Changing a nanobody's interface with an acyl carrier protein

The starting design is a nanobody that sits against an acyl carrier protein from Pelagicoccus, using its three CDR loops and part of its framework. All structures and binding outcomes here are computed, and none comes from an assay. Residues are numbered sequentially along each chain, not by an antibody scheme.

Target: MTSEDILVRIHKILTIDLDLAEGEEIAPDTNLIAEGFLDSINAMRLVSKIESEFDTKIPPRDLVPANFLSEQAMADYLARTLTPS

Starting nanobody: QVQLVESGGGLVQAGGSLRLSCAASGFTFSSSAMHWYRQAPGKEREWVAAISGRRGRTHYADSVKGRFTISRDNAKNTVYLQMNSLKPEDTAVYYCNVLLEGSETLGGGYWGQGTQVTVSA

Folding the sequences together gives this model.
């Protein structure tokens, strides 16, 4: 599973499943925290959706803003940590 | 060190207006997105509005679109929620919130103590 494939699935989670963009454009490098798309509550909803989508469990030590700052950051993190299935 | 203090709540009749304030300290306010949440009795905390840091882009829950306006004054480290056309279902404790990029965890955002808004029929 490529980083680009992961990025597409993350984009769908953000814009369709959770509807966090509210019709606004989100680029892969958009800072989701500073732009107001993510907060402490909806970020944990996003984590749950990612874990379900990729059939994985993100360790608590990795639940940090840096790994979720953008779609690209999430895709890079998941590409590093996912076990091939 | 991070503090958020909400004020401006009160009792108002339906159709009335209130302006809430959230005074912030202990972080770089101008670059941080700020959020308003509310919690009615017996309900879960509900997101209301957000304003981004530098660009001031605003986002609203559908239930408040067209009635509420979020704004910020970076010189005063304060975010505001102007609430117009208030309805009894807007009755809740209103909280401001920030998640910092440097926080230890995603769930480690900061909350104020809240300010009560009561809208009578």
């Amino acid at each position: 599973m490529t980083s680009e494939d992961i990025l597409v699935r993350i984009h769908k989670i953000l814009t369709i499943d959770l509807d966090l963009a509210e019709g606004e454009e989100i680029a892969p490098d958009t800072n989701l925290i500073a732009e107001g798309f993510l907060d402490s509550i909806n970020a944990m909803r996003l984590v749950s959706k990612i874990e379900s989508e990729f059939d994985t469990k993100i360790p608590p030590r990795d639940l940090v803003p840096a790994n979720f700052l953008s779609e690209q950051a999430m895709a890079d993190y998941l590409a590093r940590t996912l076990t091939p299935s | 060190q991070v503090q958020l203090v909400e004020s401006g709540g009160g009792l108002v009749q339906a159709g009335g207006s209130l302006r809430l304030s959230c005074a912030a300290s202990g972080f770089t306010f101008s670059s941080s997105a700020m959020h308003w949440y509310r919690q009615a009795p017996g309900k879960e905390r509900e997101w209301v509005a957000a304003i981004s840091g530098r660009r001031g882009r605003t986002h609203y829950a559908d239930s408040v679109k067209g009635r509420f306006t979020i704004s910020r004054d970076n010189a005063k480290n304060t975010v505001y929620l102007q609430m117009n056309s208030l309805k009894p279902e807007d009755t809740a404790v209103y909280y401001c919130n920030v998640l910092l990029e440097g926080s230890e965890t995603l769930g480690g955002g900061y909350w104020g103590q809240g300010t009560q808004v009561t809208v009578s029929a």

The binder's CDR1 and CDR2 meet the target around A34 to F37, with CDR2 also reaching the acidic E24. Framework Y37 hydrogen-bonds to the target's D39 and, with W111, lies against its I41. In CDR3, E101 hydrogen-bonds to the target's N31, while L106 rests among its A43, M44, V64 and F68. Each candidate is made from and compared with the baseline, the best design so far.

The first candidate carries H59L in CDR2 and is predicted to bind more tightly. Histidine hydrogen-bonded to the target's E24 and the backbone of E35, and lay against F37. Leucine gives up those bonds and rests on E24 and F37, while the binder's D62 comes near the like-charged target E22. Nonpolar contact with the aromatic ring seems to outweigh these costs. H59L enters the baseline.

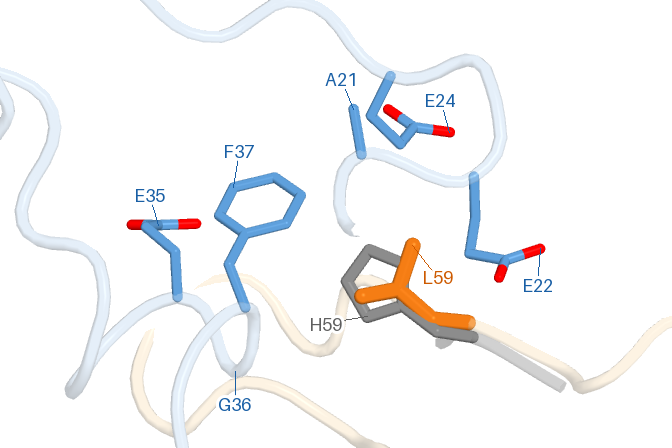
H59L near target E24, E35 and F37, with the old side chain gray, the new one orange and target residues blue. The close-ups each come from a single predicted structure, whose polar contacts are dashed; the text goes by what most predictions agree on, which may be fewer bonds.

With A33M in CDR1, predicted binding is much weaker. Alanine sat against the target's A34, whereas the methionine variant cannot be placed reliably. There may be too little room for a long side chain, and alanine stays.

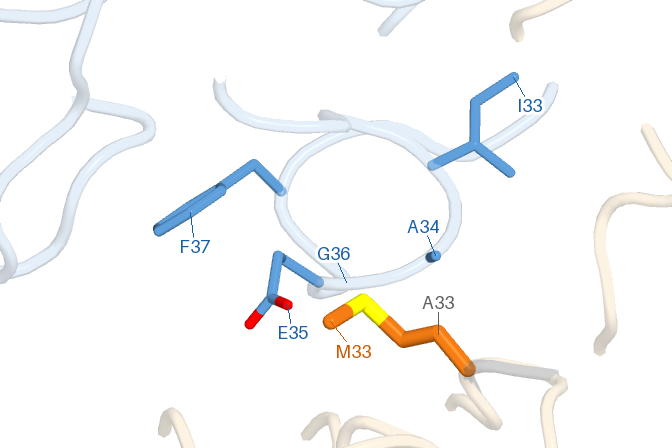
A33M laid onto the earlier design's pose, near target I33, A34 and E35.

L106M, in CDR3, is predicted to bind more weakly. Leucine touched the target's A43, L63, V64 and F68 and made a backbone hydrogen bond with L63. Methionine keeps all this and adds I33, M44 and P65, and the binder's T105 gains a bond to the L63 backbone. A wider reach need not mean a better fit, perhaps because a flexible chain pays more to be held still. The change is dropped.

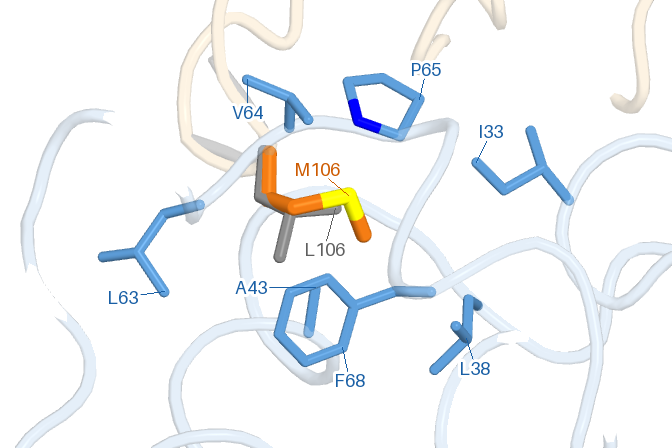
L106M among target A43, L63, V64 and F68.

Nearby in CDR3, S103L gives much weaker predicted binding. Serine only grazed the target's P65, and with leucine the model finds no dependable arrangement. So slight a contact does not explain the loss, though a small polar residue may suit the loop's shape. Serine remains.

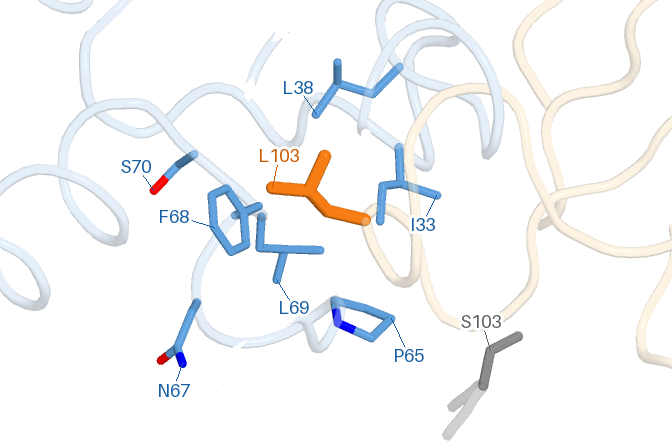
S103L laid onto the earlier design's pose, near target P65, F68 and L69.

The next candidate pairs T105S with L106V and is predicted to bind more tightly. Position 105 skims the target's L63 and P65 before and after. Valine keeps the contacts with A43, L63 and F68 and the backbone bond, trading V64 for P65. Elsewhere, the binder's R55 loses a salt bridge to the target's E35. Smaller side chains may let the loop settle better on this hydrophobic patch, but neither change can be credited alone. Both are carried forward.

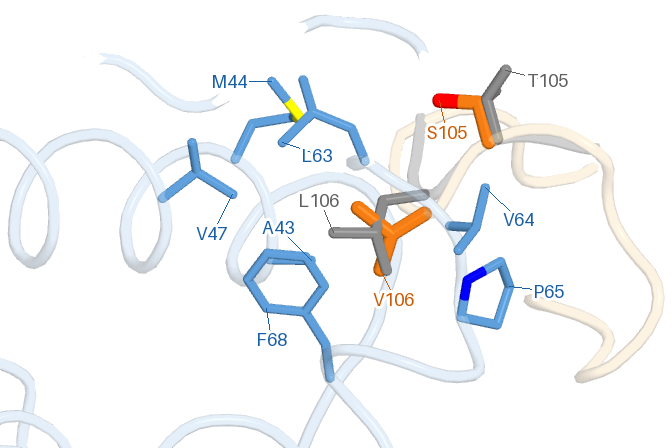
L106V and T105S near target A43, L63, P65 and F68.

E101M, also in CDR3, is predicted to bind far more weakly. Glutamate hydrogen-bonded to the target's N31 while lying along I33 and L69. Methionine offers similar length without the carboxylate, and its complex is too uncertain to interpret. It is set aside.

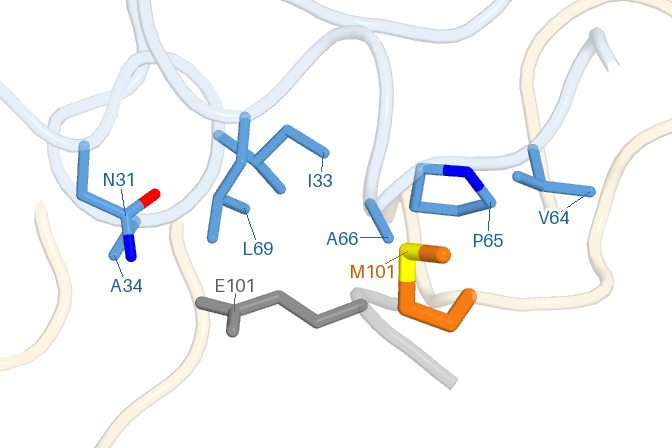
E101M laid onto the earlier design's pose, near target N31, I33 and L69.

At the same position, E101H is expected to bind much more weakly, with no trustworthy placement. Histidine can form hydrogen bonds, so polarity alone seems insufficient. Glutamate, which stays, probably has the reach and geometry to meet the target's N31.

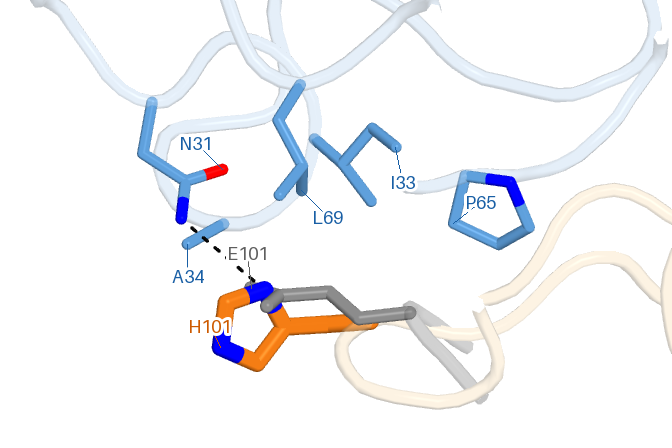
E101H beside target N31, I33 and L69.

G107F yields a candidate predicted to bind more tightly. This CDR3 glycine hardly met the target's S40 and M44. Phenylalanine covers A43, M44 and V47 on a target helix as well as L63, and the binder's V106 now touches V64. The ring plausibly buries hydrophobic surface that glycine left open. F107 joins the baseline.

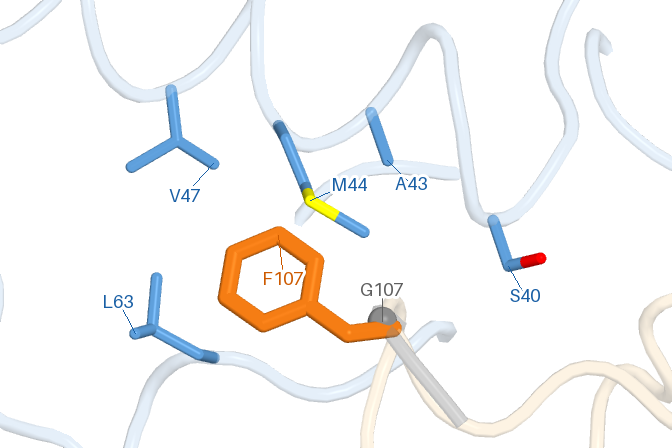
G107F against target A43, M44, V47 and L63.

S31V in CDR1 leaves predicted binding about the same. Serine and valine both merely brush the target's A34, so the added nonpolar group has little to bury. The baseline keeps serine.

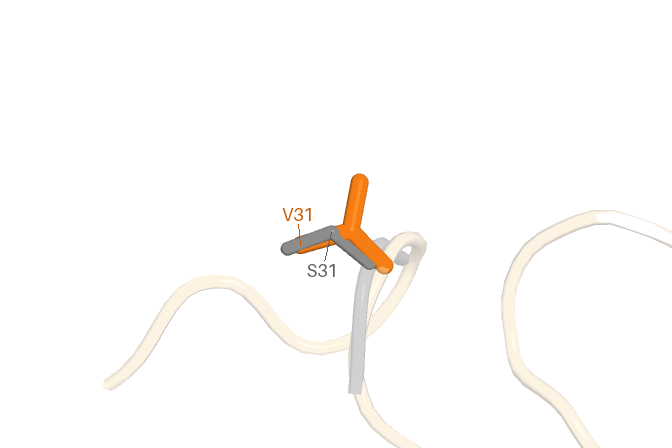
S31V, with no target residue close enough to be drawn.

Together, S103M and S105L are predicted to bind much more weakly. Position 103 stays marginal beside the target's P65. Leucine 105, unlike the peripheral serine, moves onto the target's A43, V64 and F68 and forms a backbone bond with L63. The binder's V106 loses that same bond and its A43 contact, and R57 leaves the target's E24. Leucine appears to displace its neighbor, although methionine may share the blame, given the S103L result. Neither is kept.

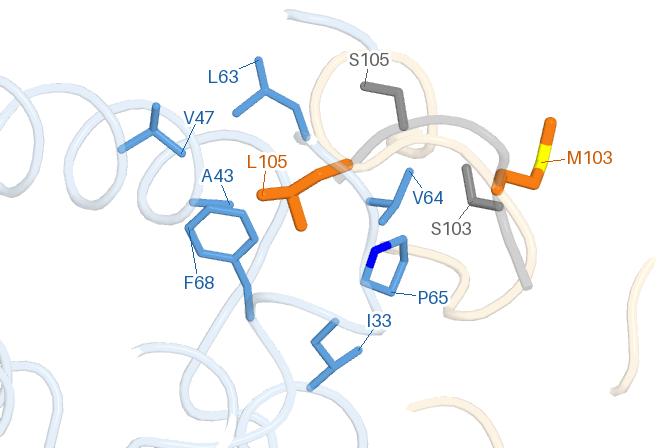
S105L and S103M near target A43, L63, V64, P65 and F68.

For L100R in CDR3, the prediction is far weaker binding. Both side chains have only a glancing contact with the target's P65, so the interface offers no explanation. Leucine may support the loop itself, and it is retained.

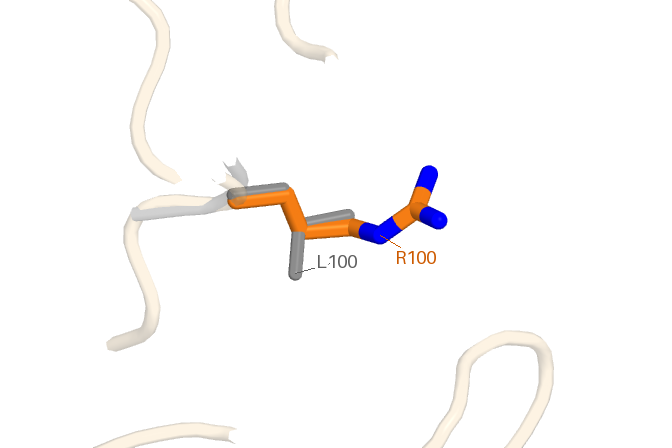
L100R, with no target residue near enough to be drawn.

The V106F candidate is predicted to bind much more weakly. Valine nestled among the target's A43, L63, V64, P65 and F68, while the phenylalanine variant has no reliable binding position. In line with the methionine result, this hollow seems to favor a compact side chain. Valine stays.

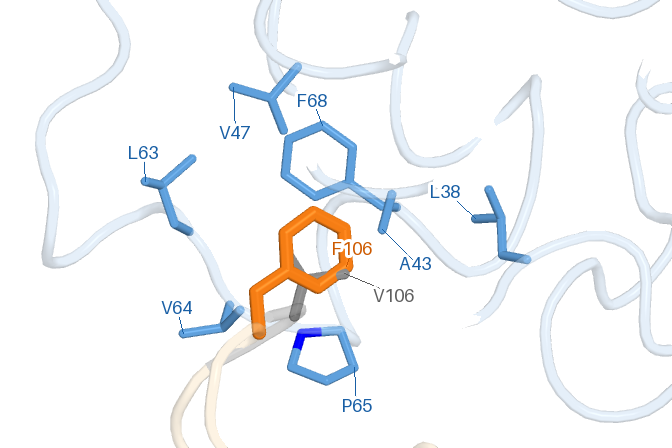
V106F among target A43, L63, V64, P65 and F68.

F107D makes predicted binding much weaker. Of the ring's contacts with the target's A43, M44, V47 and L63, aspartate retains only M44. A short, charged group is a poor partner for this nonpolar surface, which supports the reading of G107F. Phenylalanine is kept.

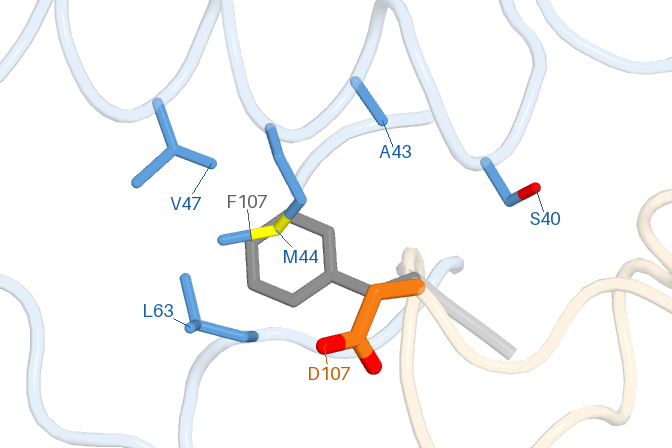
F107D near target A43, M44, V47 and L63.

Combining L59H and V106L restores the starting residues at these positions, and the candidate is predicted to bind far more weakly. Histidine touches the target's F37 but loses leucine's E24 contact, without recovering its original hydrogen bonds. Leucine 106 loses the target's P65 and gains a backbone bond to S40. Neither that bond nor the separation of the binder's D62 from the target's E22 appears to compensate. The result agrees with the earlier gains but cannot apportion the loss, and the baseline stands.

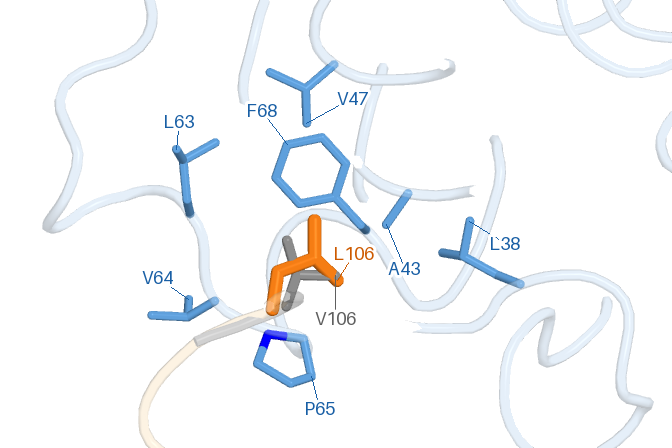
V106L among target A43, L63, V64, P65 and F68.

H35Y in CDR1 with E104I in CDR3 is expected to bind much more weakly. In the baseline, histidine lies against the target's G36 and D39 and hydrogen-bonds to D39. Tyrosine keeps the packing but bonds to the L38 backbone instead. Position 104 scarcely meets the target's L63 and V64 either way. Losing the aspartate bond is a plausible cause, though isoleucine could also disturb the loop. Both are discarded.

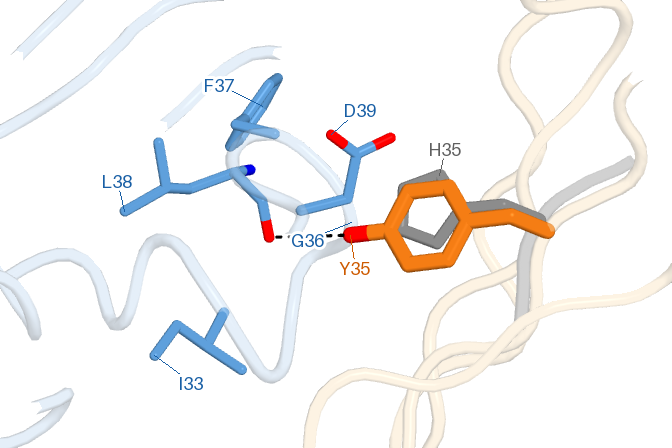
H35Y near target G36, L38 and D39.

At the base of CDR3, N97L is predicted to bind more tightly. Asparagine sat just within reach of the target's D39 and S40, whereas leucine rests against D39. Leucine may seem an odd neighbor for an acid, but the binder's H35 and Y37 already supply hydrogen bonds there, so filling space beside it may be what helps. N97L becomes part of the baseline.

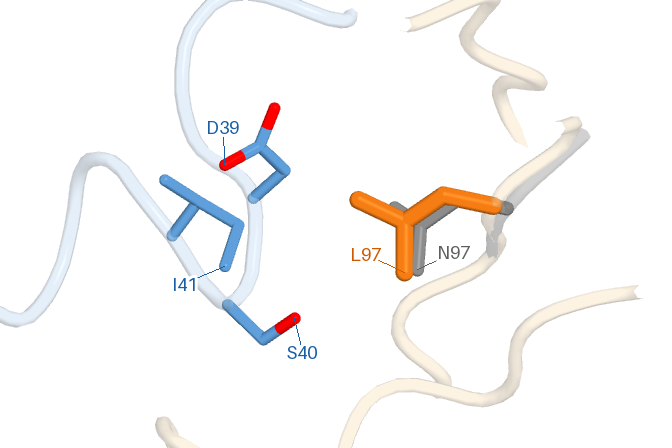
N97L beside target D39, S40 and I41.

With H35D and V106L, predicted binding is far weaker. Aspartate replaces histidine's hydrogen bond to the target's D39 with a nearby like charge, although it bonds to the backbone of S40 and I41. Leucine 106 again loses the target's P65. The whole binder shifts: its S31 gains bonds to the target backbone, its A33 moves from the target's A34 to D39, and its Y37 loses D39 altogether. Repulsion is a likely contributor, but the changes are not tested separately. Neither is adopted.

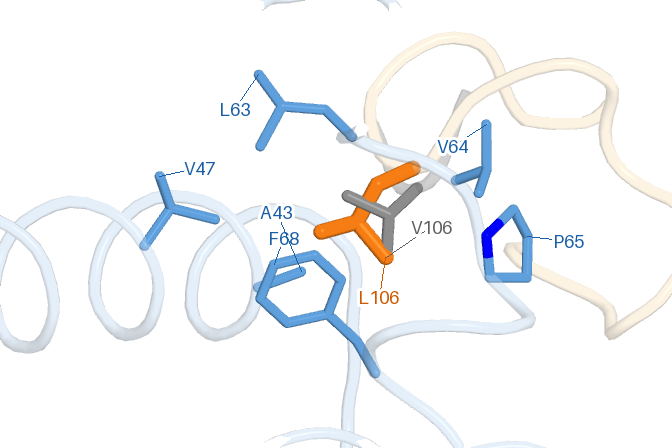
V106L near target A43, L63, V64 and F68.

The best design overall carries H59L, N97L, T105S, L106V and G107F. It is predicted to bind far more tightly than the start, with a confidently modelled interface.

Final nanobody: QVQLVESGGGLVQAGGSLRLSCAASGFTFSSSAMHWYRQAPGKEREWVAAISGRRGRTLYADSVKGRFTISRDNAKNTVYLQMNSLKPEDTAVYYCLVLLEGSESVFGGYWGQGTQVTVSA

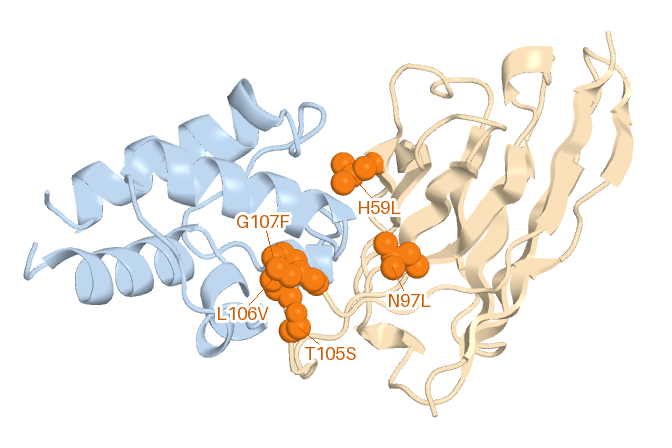
The final complex, with the target pale blue, the binder pale orange and side chains that differ from the start as orange spheres.

For this target, the predictions favor hydrophobic cover sized to each site. The hollow around its A43, L63, V64, P65 and F68 suits a compact valine at binder position 106, with the backbone bond to L63 intact. The adjoining surface at M44 and V47 suits phenylalanine at 107, and the target's F37 suits leucine at 59. Polar partners matter too: the best design surrounds the target's D39 with hydrogen bonds from H35 and Y37 and packing from L97, and meets its N31 with E101.

The predictions argue against bulk at binder positions 33 and 106, replacing E101, and aspartate at 107. Less certainly, they disfavor an acid at 35 and a large residue at 105. Light contact does not make a position free to change: valine at 31 is neutral, but CDR3 fares better with L100 and S103 left in place.